# Side-chain swaps in a minibinder against the toxin RelE

The starting design was an 84-residue minibinder modelled against RelE, an addiction module toxin from Corynebacterium striatum. All structures and binding effects described here were computed, not measured in a laboratory.

Target sequence: MVFEITFRTLAERQWRIIRRHDPAAYSAMQGAIDALETDPFPTGYEKLQGREGYRIRVGRYHVGYTVDQGLLVIKIFTLGARGGVYKK

Starting design: RKIVEDPNETEEDKLKSEILVELFEHNLNMPQELEEKAKEKQDELLKKYNQPPVDFEDGWFSLSYKVLKELLEFVEEEIEKLKQ

A model of the two together, with the target as the first chain:
């Protein structure tokens, strides 16, 4: 199955910010997001608690997404930037 | 890439999204000392509004509008102090 990748407005704005501030991470995230088209549950994915959706880690960033298997659509709803830096 | 809007998004949801974008952008450039202060402020705000603790790195999507608004105000105030 091949899923259509879509971005919610929040995620698109975060995506543009990452492109400007962290081009290397942008490239890695693009690859990981594109891979969701054929594998929406890759190694290391997590089901979110308290809300619908999933998360994968790409470097210091997280990609939050939902999967609609009936419509074959993945919605990227947020991109996070806080992985691991503040765990103390 | 196709941008998809949620037709059921409330005005409050739109305001939360703007705050989340601003906090995200500040976070990318935030000095470690300010990040520690922001974590402490988040914990304080969660107690103020009787909300359960949330991991600073995982929690911004789940934070209430009130917490997000006050957290952003705090971060921006601290950034302004650093410019002085």
């Amino acid at each position: 199955m091949v899923f259509e990748i879509t971005f919610r407005t929040l995620a698109e704005r975060q995506w543009r910010i990452i492109r400007r501030h962290d081009p290397a991470a942008y490239s890695a995230m693009q690859g990981a997001i594109d891979a969701l088209e054929t594998d929406p549950f890759p190694t290391g994915y997590e089901k979110l608690q308290g809300r619908e959706g999933y998360r994968i880690r790409v470097g210091r960033y997280h990609v939050g997404y939902t999967v609609d298997q009936g419509l074959l659509v993945i919605k990227i709803f947020t991109l996070g930037a806080r992985g691991g830096v503040y765990k103390k | 890439r196709k941008i998809v809007e949620d037709p059921n998004e409330t005005e409050e949801d739109k305001l939360k999204s703007e705050i989340l974008v601003e906090l995200f952008e500040h976070n990318l450039n935030m000095p470690q000392e300010l990040e520690e202060k922001a974590k402490e402020k988040q914990d304080e705000l969660l107690k103020k509004y009787n909300q359960p603790p949330v991991d600073f790195e995982d929690g911004w999507f789940s934070l209430s509008y009130k917490v997000l608004k006050e957290l952003l105000e705090f971060v921006e105030e601290e950034i302004e102090k650093l410019k002085q």

The binder's first strand lay alongside a target strand, with binder Lys2 and Val4 making backbone hydrogen bonds to target Phe7. Its first helix rested against the target helix bearing Leu10, Arg13 and Ile17. A later binder loop, including residues 56 to 61, reached target Arg55, Thr78 and Arg82.

Each trial swapped one or two binder residues and was compared with the working design, the best sequence up to that point.

## 1. Glutamate 57 to asparagine

When glutamate 57 was changed to asparagine, predicted binding stayed about the same. The glutamate had rested against target Arg82, whereas the shorter, neutral asparagine lay against target Val85. The exchange appeared roughly even, and the starting sequence remained the working design.

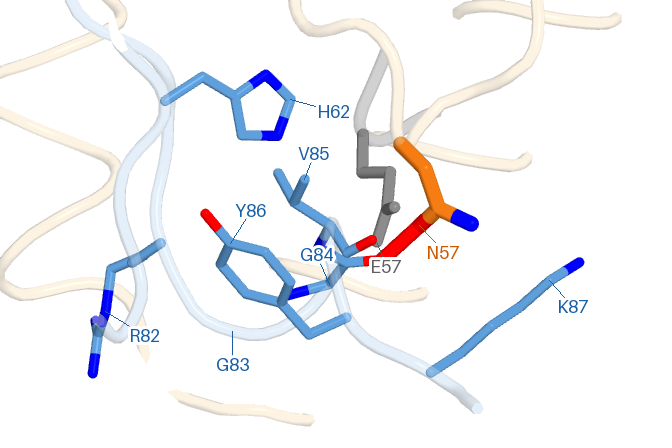
Glutamate 57 to asparagine, with the old side chain gray, the new one orange, and target residues, including Arg82 and Val85, blue. Each close-up shows one of several predicted models, with close polar atoms joined by dashes; some don't hold up in repeat predictions, and the text doesn't count them.

## 2. Glutamate 18 to tryptophan

Predicted affinity after the swap of glutamate 18 to tryptophan was reduced. This helix glutamate had formed a salt bridge with target Arg13, which an uncharged ring cannot do. Losing it may have been the cost, but the variant could not be placed reliably on the target.

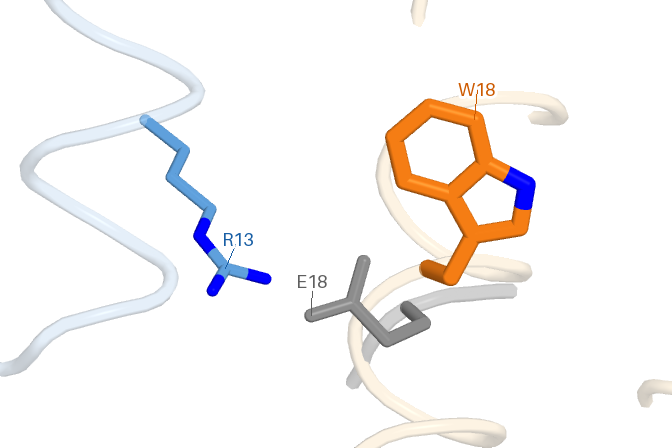
Glutamate 18 to tryptophan, beside target Arg13.

## 3. Serine 17 to phenylalanine

Modelled binding for the serine 17 to phenylalanine variant was far weaker than for the working design. The small serine, in the first helix, had only grazed target Leu10. A bulky ring may not have fitted there, although no trustworthy arrangement of the complex emerged to confirm this.

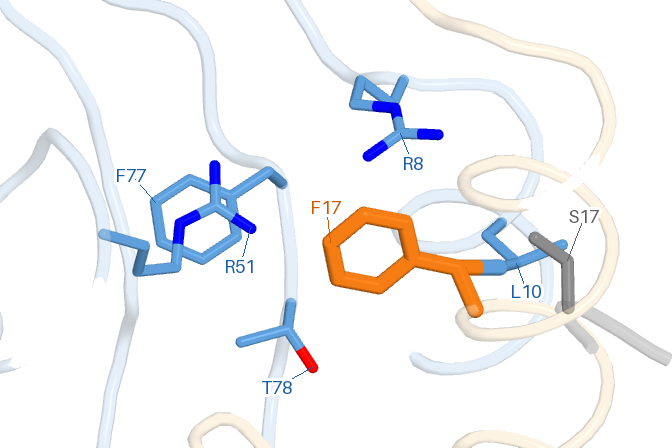
Serine 17 to phenylalanine, near target Leu10, Phe77 and Thr78.

## 4. Arginine 1 to histidine and glutamate 25 to phenylalanine

As a result of changing arginine 1 to histidine and glutamate 25 to phenylalanine, computed affinity fell sharply. Binder Arg1 had lain against target Phe7 and formed a salt bridge with target Asp34, while binder Glu25 had touched target Ile17. Histidine, shorter and mostly neutral, would probably lose that bridge. The variant's placement was uncertain, however, and neither swap was tested alone.

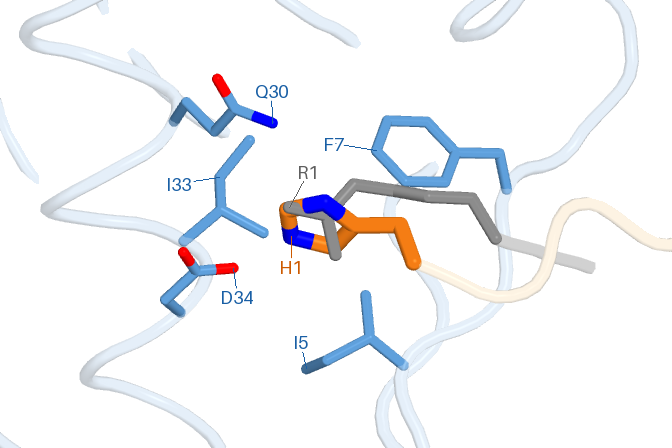
Arginine 1 to histidine, near target Phe7 and Asp34.

## 5. Valine 4 to aspartate and phenylalanine 56 to glutamate

When valine 4 was changed to aspartate and phenylalanine 56 to glutamate, binding was predicted to weaken greatly. The valine had supported the strand pairing and touched target Thr6, and the phenylalanine had nestled against target Arg82 and Tyr86. Both swaps put charge where a nonpolar side chain had been, and aspartate generally suits strands poorly. Either could have been responsible, and the new contacts could not be modelled with confidence.

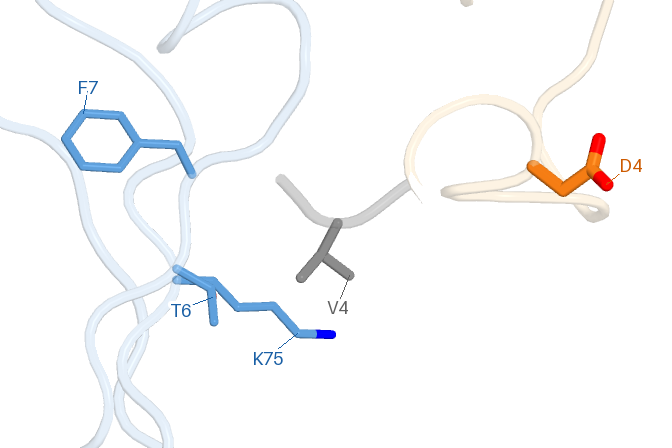
Valine 4 to aspartate, with the variant laid onto the earlier design's pose, near target Thr6, Phe7 and Lys75.

## 6. Phenylalanine 61 to asparagine

Expected affinity after the swap of phenylalanine 61 to asparagine was essentially unchanged. The ring had leaned on target Thr78, and the amide hydrogen-bonded to that threonine instead. Elsewhere, binder Val21 lost contact with target Leu10, and binder Phe24 with target Tyr61. This loop position apparently did not need an aromatic ring, but the swap was not kept.

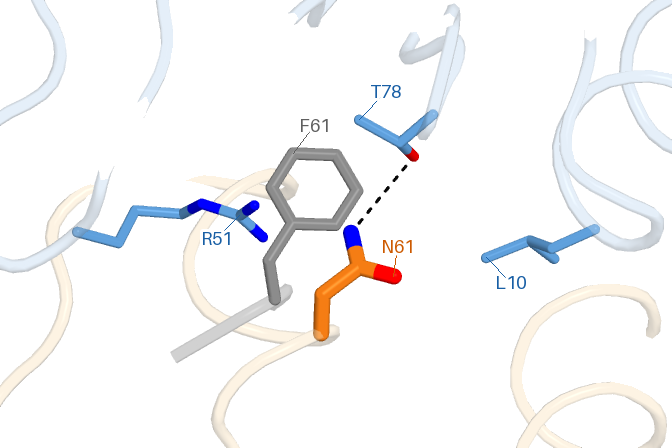
Phenylalanine 61 to asparagine, near target Leu10, Arg51 and Thr78.

## 7. Glutamine 32 to glutamate

Predicted binding strength for the glutamine 32 to glutamate variant was about level with the working design, which was retained. The glutamine, in the second helix, had brushed target Lys88, while the glutamate formed a salt bridge with target Lys87. A charge pair at the end of a chain may add little, since water and chain motion compete with it.

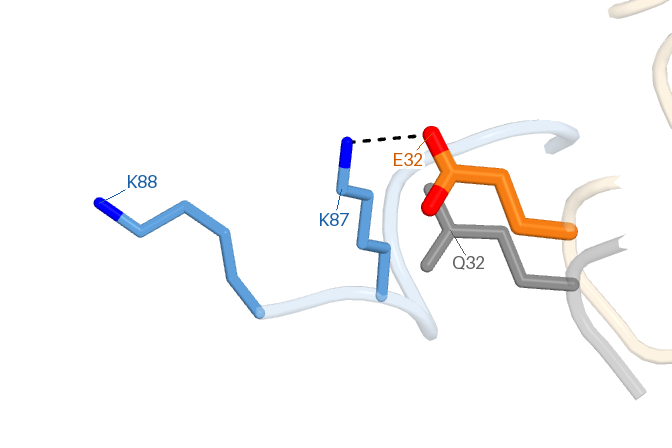
Glutamine 32 to glutamate, beside target Lys87 and Lys88.

## 8. Leucine 20 to tryptophan

As a result of changing leucine 20 to tryptophan, predicted affinity decreased. The leucine had made a nonpolar contact from the first helix to target Leu10. Tryptophan is also hydrophobic, so its size was the likelier problem, though the modelled complex was too uncertain to show crowding.

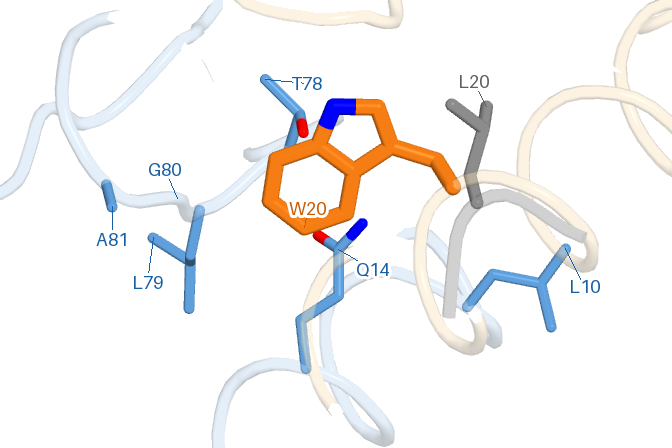
Leucine 20 to tryptophan, near target Leu10, Gln14 and Thr78.

## 9. Aspartate 58 to leucine

When aspartate 58 was changed to leucine, binding was predicted to strengthen greatly, and the variant became the working design. The aspartate had formed a salt bridge with target Arg55. The leucine instead settled among target Leu48, Arg55, His62, Thr78 and Leu79. These residues offer considerable nonpolar surface, including the arginine's hydrocarbon stem, and covering it probably outweighed the lost charge pair.

The binder also shifted. Its Phe24 traded target Tyr61 for Leu79, and its Leu28 and Asp55 gained hydrogen bonds to target Arg60 and Gln49, respectively. Binder Val21 drew away from target Leu10, and binder Phe61 from target Thr78.

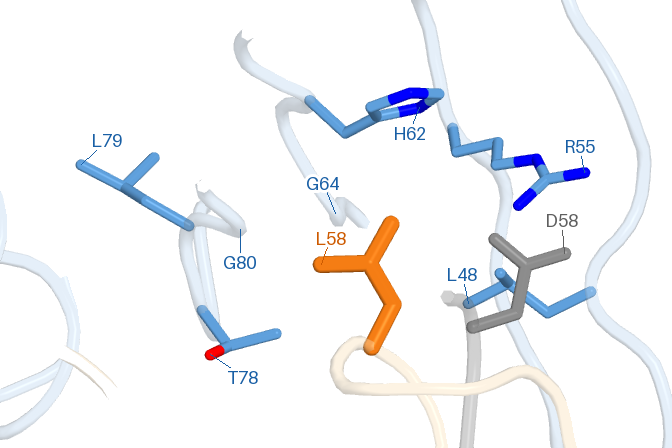
Aspartate 58 to leucine, with the old binder laid onto the new pose, among target Leu48, Arg55, His62, Thr78 and Leu79.

## 10. Glutamine 32 to aspartate

Computed affinity after the swap of glutamine 32 to aspartate was greatly reduced. In the working design, the glutamine had skimmed target Lys87, whereas the aspartate made no lasting contact. Binder Asp55 lost its packing against target Gln49, and binder Glu57 lost contact with target Gly80 and a hydrogen bond to target Ala81, although binder Phe61 gained target Leu10, Phe77 and Thr78. The local change explained little, so the cost may have arisen in that loop.

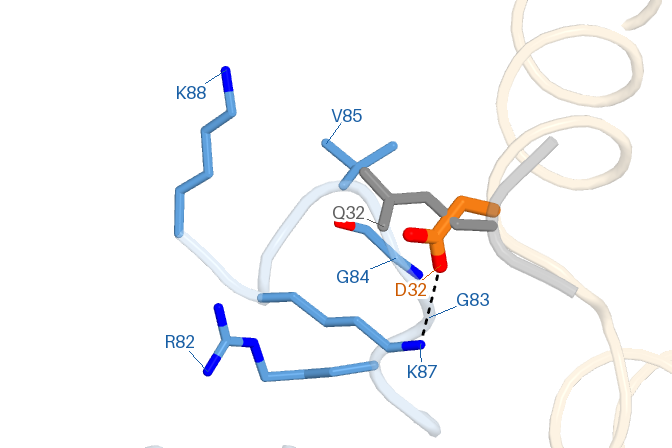
Glutamine 32 to aspartate, near target Arg82, Lys87 and Lys88.

## 11. Serine 17 to asparagine and methionine 30 to phenylalanine

Modelled binding for the variant combining serine 17 to asparagine with methionine 30 to phenylalanine was weaker than for the working design. The asparagine remained marginal, brushing target Arg13 as well as Leu10. The loop methionine's backbone had hydrogen-bonded to target Arg82, but the phenylalanine held no steady contact. New contacts from binder Asn27 to target Ala81 and binder Phe61 to target Leu10 apparently did not compensate. The two swaps' effects could not be separated.

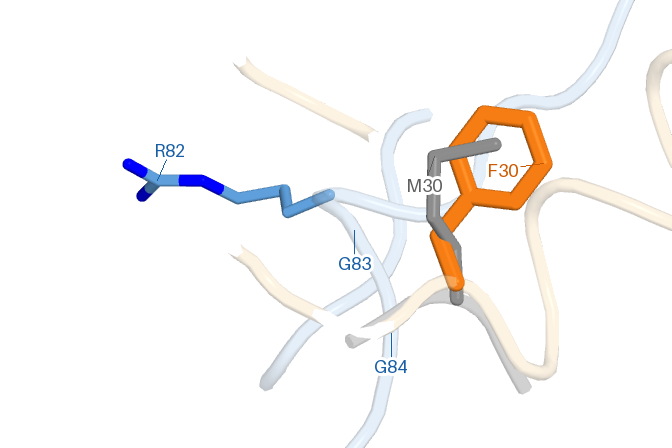
Methionine 30 to phenylalanine, near target Arg82, Gly83 and Gly84.

## 12. Valine 54 to asparagine

As a result of changing valine 54 to asparagine, expected affinity decreased. The valine had lightly touched target Gln49, and the asparagine found no stable partner. The binder shifted, gaining polar contacts with target Arg20 and His21 but losing the hydrogen bonds acquired in trial 9, while its Phe24 returned from target Leu79 to Tyr61. The valine may therefore have helped to position its loop.

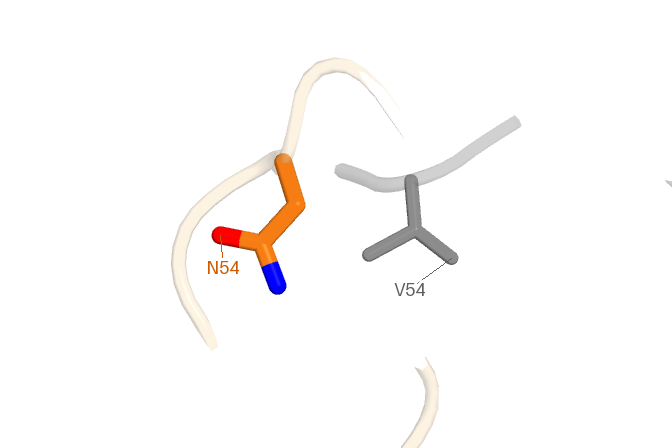
Valine 54 to asparagine, with the old binder laid onto the new pose and no target residue close enough to draw.

## 13. Isoleucine 3 to valine

When isoleucine 3 was changed to valine, predicted binding remained much as before. Both side chains lay against target Glu12, and both are branched near the backbone, which suits a strand. The extra carbon seemed to matter little, and the working design kept isoleucine.

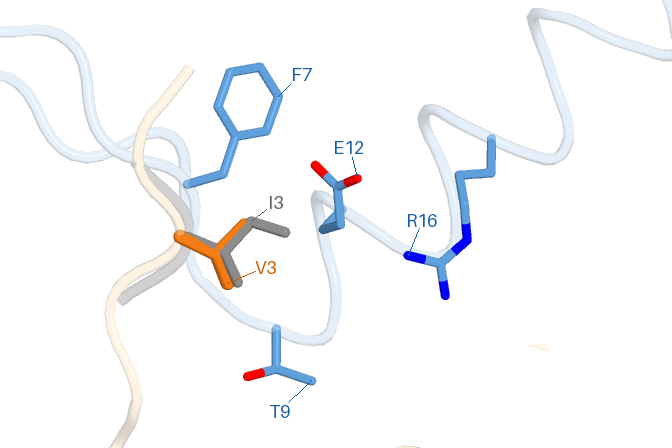
Isoleucine 3 to valine, near target Phe7 and Glu12.

## 14. Valine 21 to alanine

Predicted affinity after the swap of valine 21 to alanine was much lower. Alanine still touched target Arg13, as valine had, but the binder moved. Its Lys2 lost both the salt bridge to target Glu4 and the backbone pairing with target Phe7. Binder Ile3 slid from target Glu12 to Phe7, and binder Asp6 gained target Lys75. Valine's bulk may have kept the helix and strand seated together.

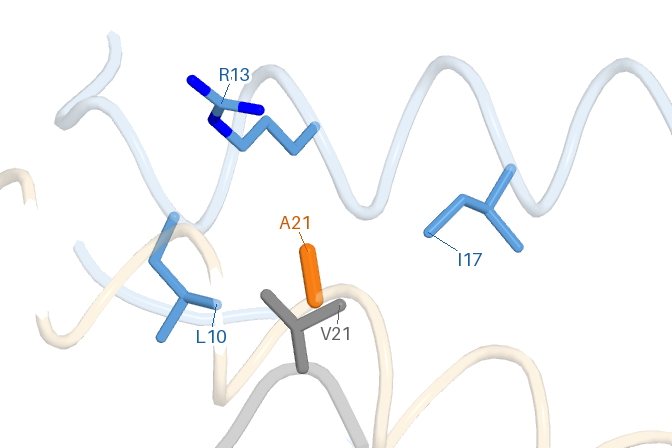
Valine 21 to alanine, near target Leu10, Arg13 and Ile17.

## 15. Phenylalanine 61 to proline

Computed binding strength for the phenylalanine 61 to proline variant was higher than for the working design, and the swap was carried forward. The phenylalanine had by now made only glancing contact with target Leu10 and Arg51, whereas proline sat against target Thr78. Since asparagine had earlier reached that threonine without benefit, proline may also have helped by stiffening the loop.

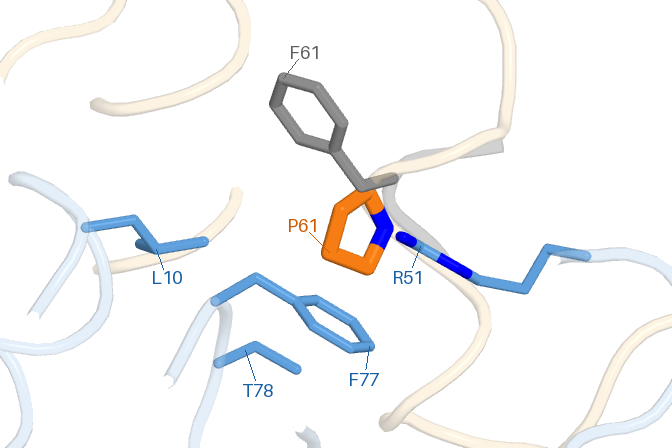
Phenylalanine 61 to proline, near target Leu10, Arg51 and Thr78.

## 16. Phenylalanine 24 to glutamate

As a result of changing phenylalanine 24 to glutamate, predicted affinity dropped steeply. The ring had fitted between target Gln14, Ile17 and Ile18 and the target segment from Leu79 to Ala81. Glutamate scarcely reached target Ile17, and the binder shifted, rearranging the contacts of its Glu25 and Asn27. This largely nonpolar site was probably a poor home for a charge.

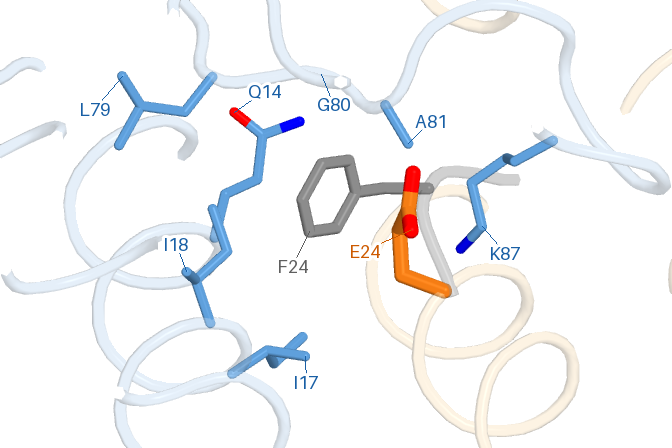
Phenylalanine 24 to glutamate, among target Gln14, Ile17, Ile18, Leu79 and Ala81.

## 17. Glutamate 18 to aspartate and leucine 20 to isoleucine

When glutamate 18 was changed to aspartate and leucine 20 to isoleucine, binding was predicted to strengthen, and both swaps entered the working design. Aspartate kept the salt bridge to target Arg13, and isoleucine kept the contact with target Leu10. In the loop, binder Val54 gained target Gly50 and binder Leu58 gained target Gly64. Similar chemistry in slightly different shapes may have improved the fit, but neither swap could be credited alone.

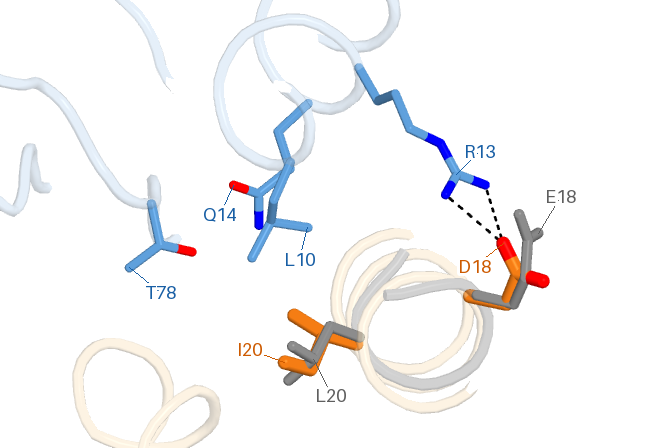
Glutamate 18 to aspartate and leucine 20 to isoleucine, near target Leu10 and Arg13.

## 18. Valine 21 to alanine

Modelled affinity after the swap of valine 21 to alanine, now in the updated working design, was reduced. Both residues again touched target Arg13, so the contacts did not explain the loss. The penalty was smaller than in trial 14 but pointed the same way, suggesting that alanine filled the space less well.

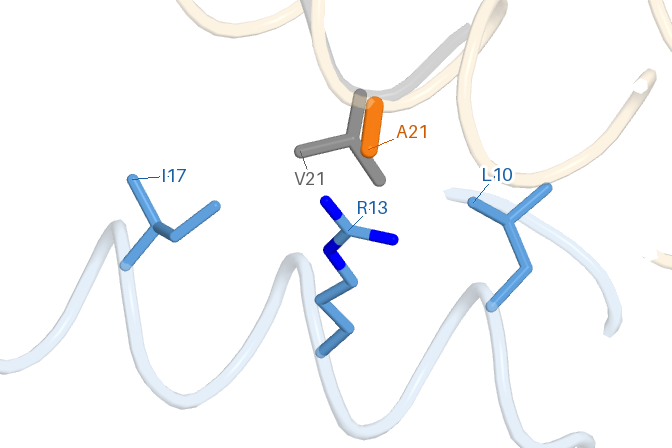
Valine 21 to alanine, beside target Leu10, Arg13 and Ile17.

## What the predictions favored

The best design came from trial 17 and was predicted to bind far better than the start, with a confidently modelled interface. It carried aspartate 58 to leucine, phenylalanine 61 to proline, glutamate 18 to aspartate and leucine 20 to isoleucine.

Final design: RKIVEDPNETEEDKLKSDIIVELFEHNLNMPQELEEKAKEKQDELLKKYNQPPVDFELGWPSLSYKVLKELLEFVEEEIEKLKQ

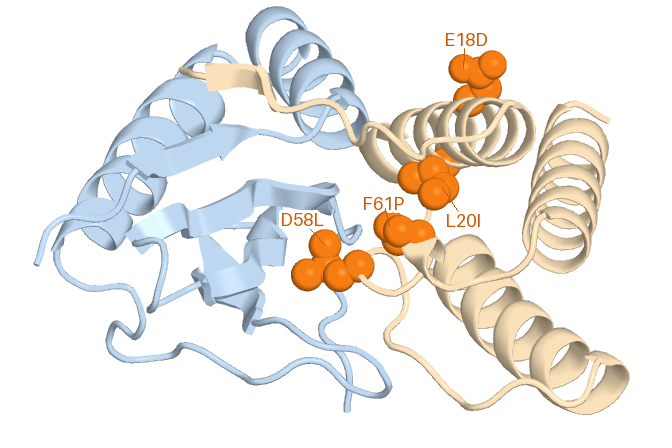
The whole final complex, with the target pale blue, the binder pale orange, and side chains that differ from the start as orange spheres.

The predictions favored hydrophobic anchors on the binder: Phe24 against target Ile17, Ile18 and Leu79, and Leu58 against the target patch around Leu48, Arg55 and His62. Along the binder's first helix, they favored a small residue at 17, an acid at 18 facing target Arg13, and medium-sized aliphatic residues at 20 and 21. In the binder's loop they preferred valine at 54 and proline at 61. The best design also preserved the strand pairing with target Phe7, flanked by salt bridges.

The swaps to avoid, by these predictions, were large rings at binder positions 17, 18 and 20, acids at either anchor, alanine at 21 and aspartate at 32. Covering nonpolar surface appeared more valuable than adding a peripheral salt bridge, and even residues with little target contact were not always free to change.